# Shaping a nanobody for a Roadblock/LC7 protein

The target is a Roadblock/LC7 domain-containing protein from Nonomuraea, and the sequence used may be just one domain of it. The binding site is mostly helical and mixes hydrophobic side chains with acidic ones.

Target sequence: MDNLKQGALGIDLMISELVDADPGITHAAVISTDGRPLATTLHLAPGRAELLASYACELLKLAWGAATGFNAGSAHQVMIEMGGGVLITQTINDHLGLAVLADPECDLGNVAWHITHVANEVRQTVTPDVQKALHATRFR

Starting nanobody (VHH), 115 residues: QVQLQESGGGLVQAGGSLRLSCAVSGIIFSSSRMYWYRQAPGKQRELVAIIGYSGKTFYADSAKGRFTISRDNTKNTVYLQMDNLKPEDTAVYYCNAFYDGRQYWGQGTQVTVSS

This is the structural model for those sequences.
């Protein structure tokens, strides 16, 4: 628990630096594929973090379904461009995703690059044991 | 081409201190996150501390309050100051860099804390 929980807390550092590194990124979260926020840069009411995680989870589920339905391998990333911003979700592994909110004026190439690299780092840093501990302890 | 070289390990009495160093070459050090891990005989490798490229730090519970991670971007070096050492801290300590989507590992340095 202790070692695994602390590995999960190190994820907070990684997503905090993601937001710092790209001026177009406003918020980031690591989410469970069951729809729970596991780490977030949001400092708002817990309901905002849960809303972000819920949408990111459903988007990734649809993306996985599309990849399967078209025999196209695995789903990696979903992007929604909105009038007031961009929501990007990136697969980390079977249990985790990275969700990012960005400004409508962001450099999408830079944002996508940063998201992909942080997602890869989280995937390589979080072992299966840490992943299970995150799921079991952080948010019920 | 990328090289991480740990140093500063050795034998120390319980309650003592050691300072580990990891010299890094072949990457843009100021853009890397740096990690210290350790592995005791018969146990899994475990995270000890992280220092980000922004200077933000994270410590495992076993290290919190006793260990300090720091970096010197002018020397491309990350440090782990270990104080109030305990026999349970005996392990091989590994430096790890994450840069441009890849991990790089040092060879490790042995730390032995005698009672």
């Amino acid at each position: 628990m202790d070692n695994l929980k602390q590995g999960a807390l190190g994820i907070d550092l990684m997503i905090s630096e993601l937001v710092d590194a790209d001026p177009g990124i406003t918020h980031a979260a690591v989410i469970s594929t069951d729809g729970r926020p596991l780490a977030t840069t949001l400092h708002l009411a817990p309901g905002r973090a849960e809303l972000l995680a819920s949408y990111a989870c459903e988007l990734l589920k649809l993306a996985w379904g599309a990849a399967t339905g078209f025999n196209a391998g695995s789903a990696h990333q979903v992007m929604i461009e909105m009038g007031g911003g961009v929501l990007i979700t990136q697969t980390i592994n079977d249990h985790l995703g990275l969700a990012v909110l960005a400004d409508p004026e962001c450099d999408l190439g830079n944002v996508a690059w940063h998201i992909t690299h942080v997602a890869n780092e989280v995937r390589q840093t979080v072992t299966p044991d840490v992943q299970k501990a995150l799921h079991a302890t952080r948010f019920r | 081409q990328v090289q991480l070289q740990e140093s500063g390990g050795g034998l120390v009495q319980a309650g003592g201190s050691l300072r580990l160093s990891c010299a890094v070459s072949g990457i843009i050090f100021s853009s890397s996150r740096m990690y210290w891990y350790r592995q005791a005989p018969g146990k899994q490798r475990e995270l000890v501390a992280i220092i980000g490229y922004s200077g933000k730090t994270f410590y495992a519970d076993s290290a919190k309050g006793r260990f300090t991670i720091s970096r010197d971007n002018t020397k491309n070096t990350v440090y782990l100051q270990m104080d109030n050492l305990k026999p349970e801290d005996t392990a091989v300590y590994y430096c790890n860099a994450f840069y441009d989507g890849r991990q790089y590992w040092g060879q490790g340095t042995q730390v032995t804390v005698s009672s």

All structures and outcomes here are computed, and none has been checked at the bench. Numbering runs sequentially along each chain rather than by an antibody scheme.

The site spans two stretches of the target: an early one including Leu9, Leu13, Met14, Glu17 and Asp20, and a late one including His117, Glu121 and Gln124. Each candidate carries substitutions in the binder and is compared with the template, the best design so far.

## 1. Arg33Gly

Is Arg33Gly positive, negative or null for affinity?

Prediction: Strongly negative, most likely. Binder Arg33, in CDR1, rests against target Met14 and Glu121 and forms salt bridges with Glu17 and Glu121. With glycine, no reliable binding arrangement emerges. Removing the side chain probably empties a space between the two target stretches.

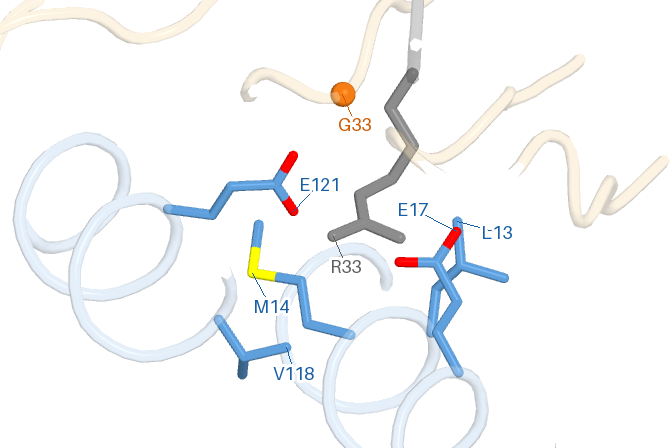
Arg33Gly near target Met14, Glu17 and Glu121, with the old side chain gray, the new residue orange and target residues blue. The close-ups each come from a single predicted structure, whose polar contacts are dashed; the description keeps to bonds found in a majority of the models.

## 2. Ser54Val and Lys56Arg

Is the Ser54Val and Lys56Arg variant the better binder here?

Prediction: No, it is far worse. In the binder's CDR2, Ser54 hydrogen-bonds to target Glu17, while Lys56 touches Leu13, hydrogen-bonds to Ser16 and pairs with Asp20. Valine removes a hydroxyl and arginine enlarges the charged group, but the variant cannot be placed with confidence, and neither substitution can be singled out.

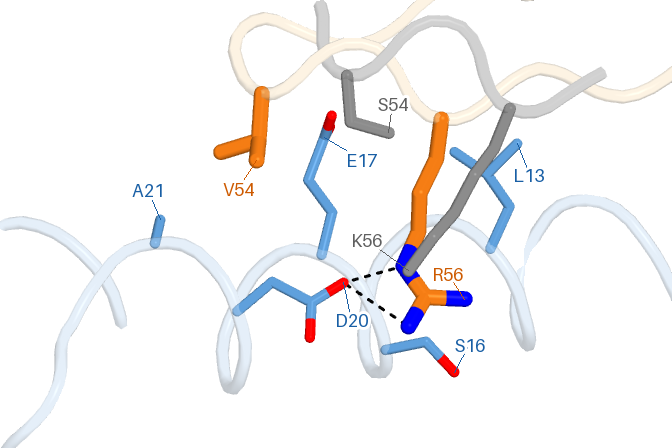
Ser54Val and Lys56Arg near target Ser16, Glu17 and Asp20.

## 3. Phe98Leu

Would the binder bind better or worse after Phe98Leu?

Prediction: Much worse, apparently. Binder Phe98, in CDR3, lies against target Glu121 and Gln124, whereas leucine keeps only Glu121. Binder Tyr35 also loses its hydrogen bond to Glu121, and Arg33 its packing there. The broad, flat ring may support these neighboring interactions.

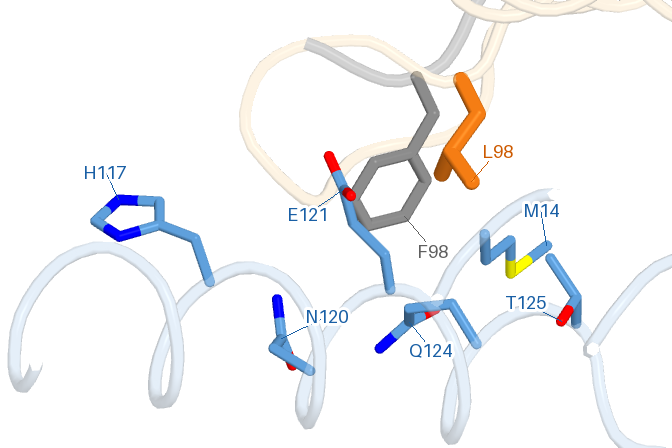
Phe98Leu near target Glu121, Gln124 and Thr125.

## 4. Ser31Ile and Phe58Ala

Do Ser31Ile and Phe58Ala make this a weaker or a stronger binder?

Prediction: Stronger. Binder position 31, in CDR1, has no steady target contact before or after. In CDR2, Phe58 covers target Gln6, Leu9 and Gly10, while alanine meets only Leu9. Binder Leu47 and Ile50 now reach Leu9 too, so removing the ring may let the surfaces settle together, although neither substitution is tested alone. This candidate becomes the template.

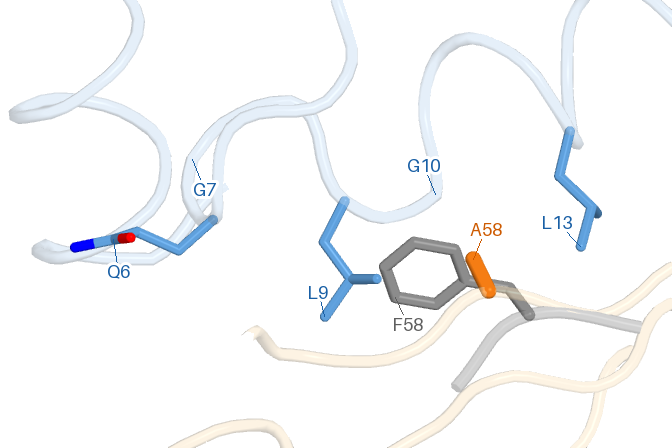
Phe58Ala near target Gln6, Leu9 and Gly10.

## 5. Lys56Arg and Phe98Leu

Would ordering Lys56Arg with Phe98Leu bring regret or reward, binding-wise?

Prediction: Probably regret, as binding gets much worse. Binder Arg56 preserves lysine's contacts with target Leu13 and Ser16 and its salt bridge to Asp20. Leu98, however, only grazes target Met14, Glu121 and Thr125, and binder Tyr35 loses its hold on Glu121 and Thr125. The resemblance to candidate 3 suggests that leucine is the trouble.

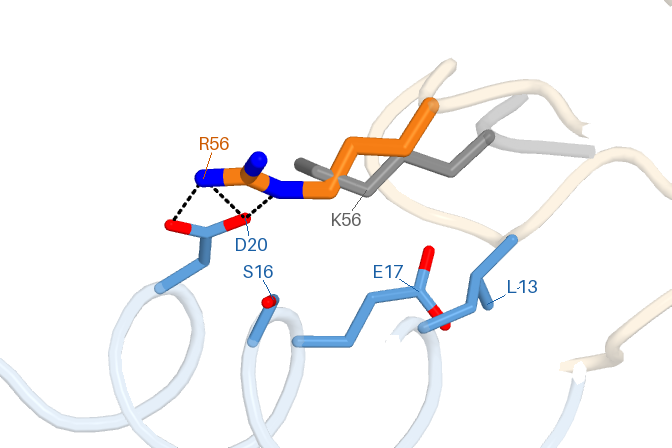
Lys56Arg near target Leu13, Ser16 and Asp20.

## 6. Ser54Val and Phe98Leu

How does the Ser54Val and Phe98Leu variant bind compared with the template?

Prediction: Far more weakly. Binder Val54 gives up serine's side-chain hydrogen bond to target Glu17, keeps the backbone one and adds contact with Ala21. Leu98 fails to reach target Gln124, and binder Tyr35 again loses its bond to Glu121. Any benefit from valine could be masked by these losses.

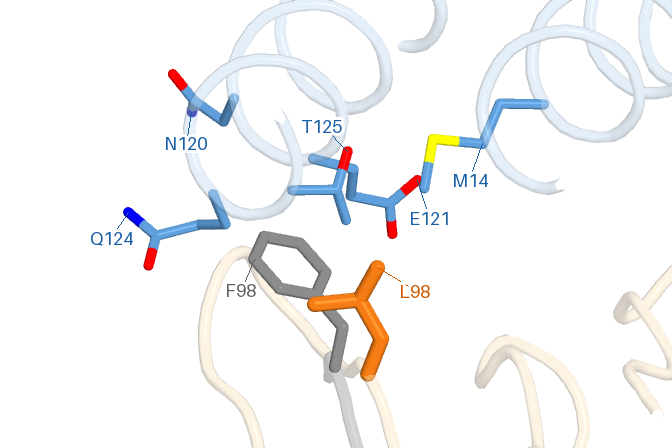
Phe98Leu near target Met14, Glu121 and Gln124.

## 7. Phe98Leu

On the current template, is Phe98Leu alone positive, negative or null for affinity?

Prediction: Strongly negative, most likely. Contact with target Gln124 disappears, as does the bond from binder Tyr35 to target Glu121. Binder Leu47 gains contact with target Gln6, but binder Glu46 approaches the like charge of target Asp2. Leucine alone is thus enough to account for the setbacks in candidates 5 and 6.

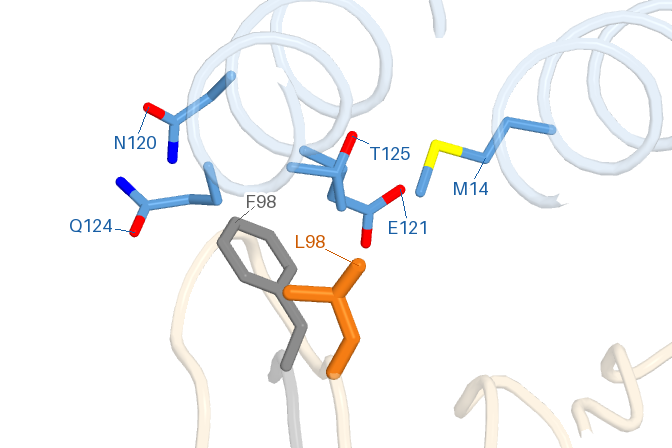
Phe98Leu near target Glu121, Gln124 and Thr125.

## 8. Arg33Phe and Lys56Arg

Is the Arg33Phe and Lys56Arg variant the better binder here?

Prediction: Yes, it is better. Binder Phe33 gives up arginine's salt bridges but lies against target Leu13, Met14, Glu17 and Glu121. Arg56 keeps lysine's contacts, including the salt bridge to target Asp20. The binder shifts, bringing its Ile31 against target Trp113 and His117, with a backbone hydrogen bond to the latter, while some contacts elsewhere lapse.

A ring plausibly suits the hydrophobic leucine and methionine and the carbon stems of the glutamates, though the credit belongs to the pair. This candidate becomes the template.

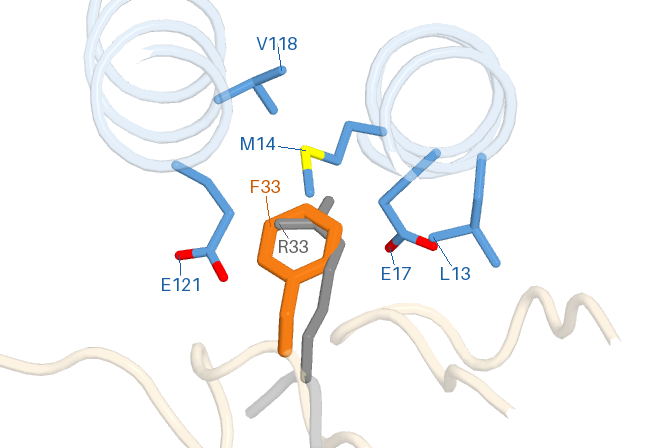
Arg33Phe near target Leu13, Met14, Glu17 and Glu121.

## 9. Phe33Arg and Tyr99Phe

Would the binder bind better or worse after Phe33Arg and Tyr99Phe?

Prediction: Much worse, apparently. Binder Arg33 restores the salt bridges to target Glu17 and Glu121 but leaves Leu13, and binder Ile31 loses Trp113 and His117. In CDR3, Tyr99 only brushes target Gln124, and Phe99 has no steady contact. The reversal at position 33 is the likelier cause, though it is not isolated.

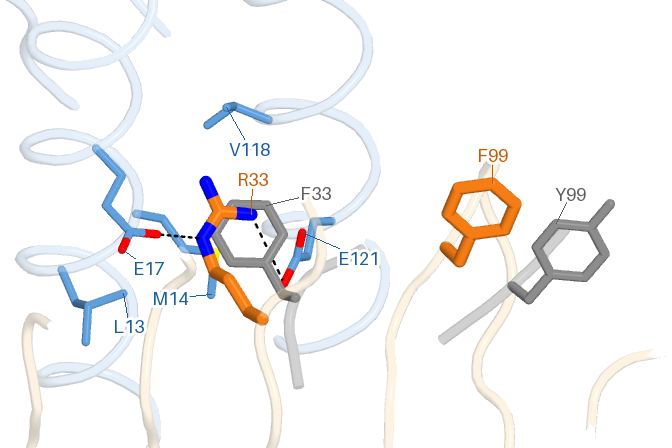
Phe33Arg and Tyr99Phe, with target Leu13, Met14, Glu17 and Glu121.

## 10. Phe98Leu

With Phe33 in place, does Phe98Leu make this a weaker or a stronger binder?

Prediction: A much weaker binder. Leucine keeps target Glu121 and Gln124 but loses Thr125. Binder Asp100 and Gly101 gain backbone hydrogen bonds to Glu121, yet Tyr35 loses its own. That recurring loss suggests the ring helps maintain the geometry around target Glu121.

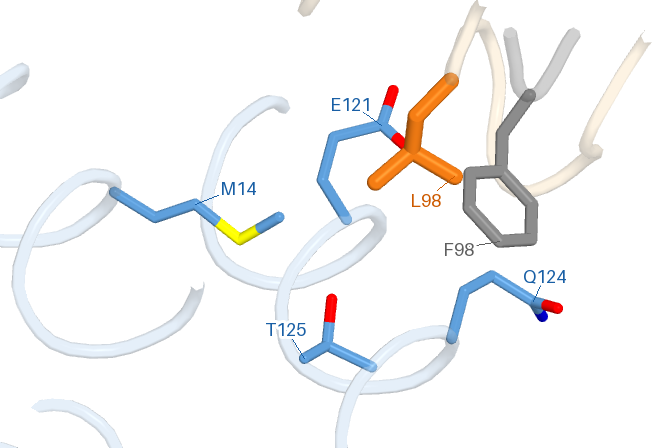
Phe98Leu near target Met14, Glu121, Gln124 and Thr125.

## 11. Phe33Tyr

Would ordering Phe33Tyr bring regret or reward, binding-wise?

Prediction: Probably regret, as binding gets much worse. Binder Phe33 nestles among target Leu13, Met14, Glu17 and Glu121, but tyrosine yields no dependable placement. Its hydroxyl may be costly to fit or bury here, though there are no contacts to confirm this.

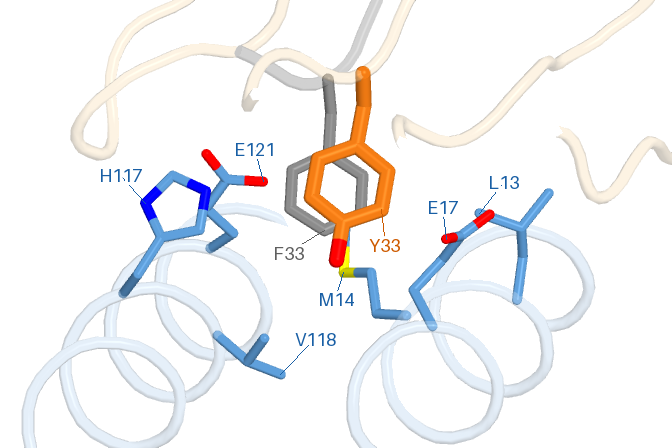
Phe33Tyr near target Leu13, Met14, Glu17 and Glu121.

## 12. Tyr53Asp and Arg56Tyr

How does the Tyr53Asp and Arg56Tyr variant bind compared with the template?

Prediction: Far more weakly, with no trustworthy arrangement. Binder Tyr53, in CDR2, touches target Glu17, Ala21, His114, His117 and Val118 and hydrogen-bonds to His114. Aspartate replaces that ring with a negative charge near Glu17, while Tyr56 cannot supply arginine's salt bridge to target Asp20. Either change could be responsible.

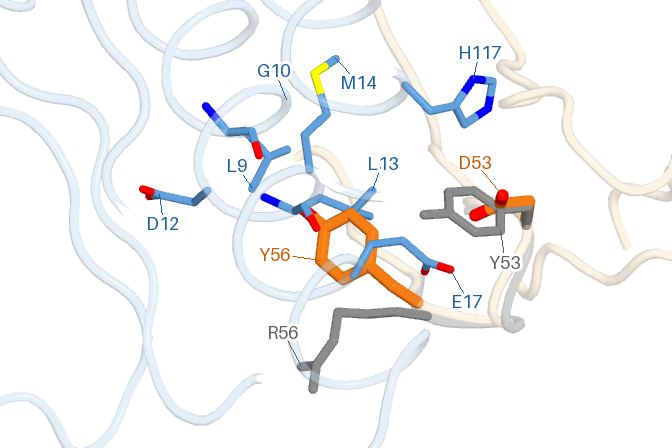
Tyr53Asp and Arg56Tyr, laid onto the template's pose, with target Leu13, Glu17 and His117.

## 13. Phe33Tyr and Phe98Leu

Is Phe33Tyr with Phe98Leu positive, negative or null for affinity?

Prediction: Strongly negative, most likely. Binder Tyr33 keeps phenylalanine's contacts and adds a hydrogen bond to target Glu17, so the hydroxyl can find a partner. Leu98 loses target Thr125, and binder Tyr35 and Ala58 lose Glu121 and Leu13, respectively. Both substitutions fare badly alone, and the extra bond does not rescue them.

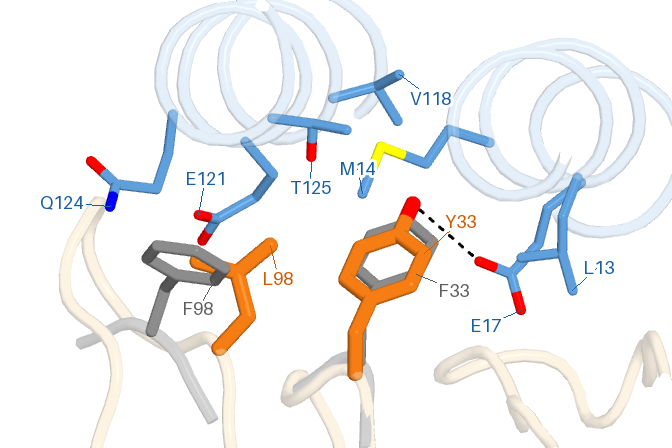
Phe33Tyr and Phe98Leu near target Met14, Glu17, Glu121 and Thr125.

## 14. Ser54Val

Is the Ser54Val variant the better binder here?

Prediction: Yes, it is better. Valine loses serine's side-chain hydrogen bond to target Glu17 but presses against that residue, retaining the backbone bond and the contacts with Asp20 and Ala21. Binder Gly55 gains a backbone hydrogen bond to Glu17, and Arg56 now touches it too.

Valine may seat the loop more snugly in this shifted arrangement. Context evidently matters, since Val54 with Arg56 fares badly in candidate 2, on the starting design. This candidate becomes the template.

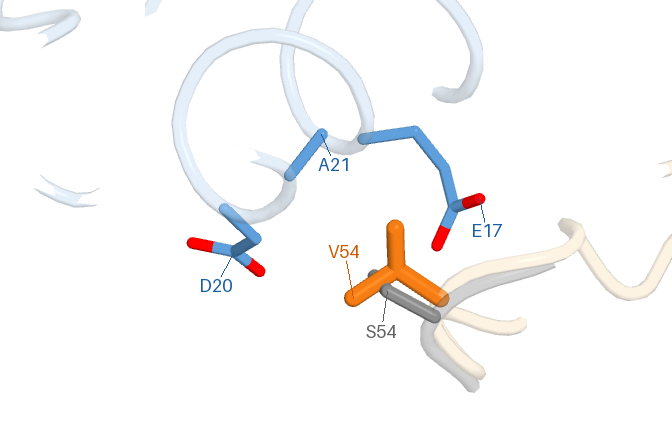
Ser54Val near target Glu17, Asp20 and Ala21.

## 15. Ile50Thr

Would the binder bind better or worse after Ile50Thr?

Prediction: Worse, apparently. Binder position 50, in CDR2, touches target Leu13 either way, so the contacts alone do not explain the drop. Smaller, polar threonine is probably a poorer partner for leucine. The template keeps Ile50.

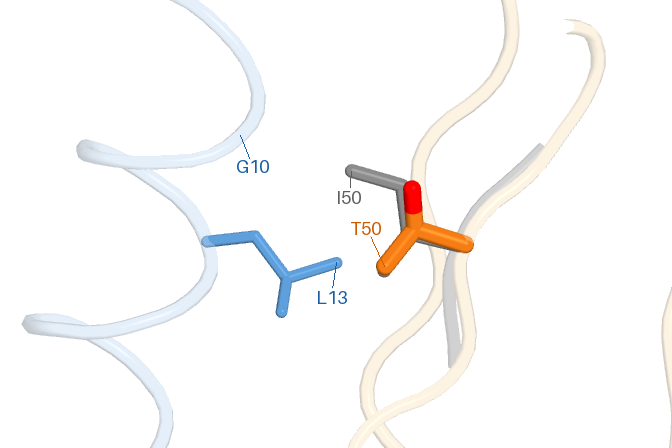
Ile50Thr near target Gly10 and Leu13.

## The best design

Candidate 14 is the best overall, carrying Ser31Ile, Arg33Phe, Ser54Val, Lys56Arg and Phe58Ala. It is predicted to bind far better than the starting nanobody, with a confidently modelled interface.

Final sequence: QVQLQESGGGLVQAGGSLRLSCAVSGIIFSISFMYWYRQAPGKQRELVAIIGYVGRTAYADSAKGRFTISRDNTKNTVYLQMDNLKPEDTAVYYCNAFYDGRQYWGQGTQVTVSS

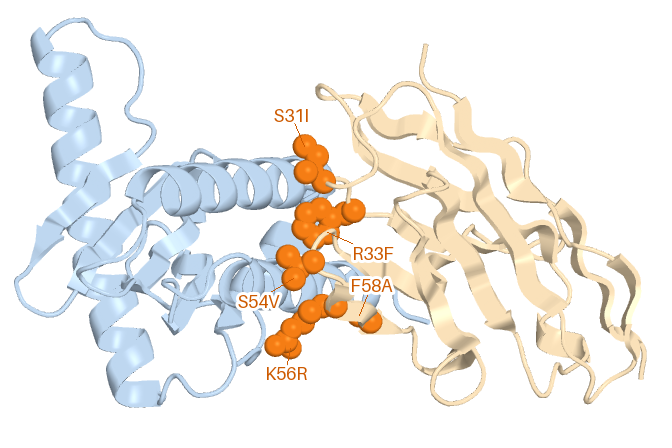
The final complex, with the target pale blue, the binder pale orange and side chains that differ from the start as orange spheres.

## What this target wants

The predictions favor hydrophobic coverage despite the site's acidic residues. Binder Phe33 sits over target Leu13 and Met14, Ile50 meets Leu13, and a small Ala58 accompanies close contact with Leu9 and Leu13. Ile31 reaches target Trp113 and His117, while Tyr53 spans Ala21, His114 and Val118.

The favored polar contacts are precisely placed. The binder's CDR2 backbone bonds to target Glu17, apparently helped by Val54, and a positive side chain at 56 pairs with Asp20. Binder Tyr35 bonds to target Glu121, seemingly supported by the Phe98 ring against Gln124 and Thr125.

The predictions argue against glycine or tyrosine at binder position 33, leucine at 98 and threonine at 50. They also disfavor Asp53 combined with Tyr56, and a return to Arg33 combined with Phe99. Here, close fit appears to count for more than an added salt bridge or hydrogen bond.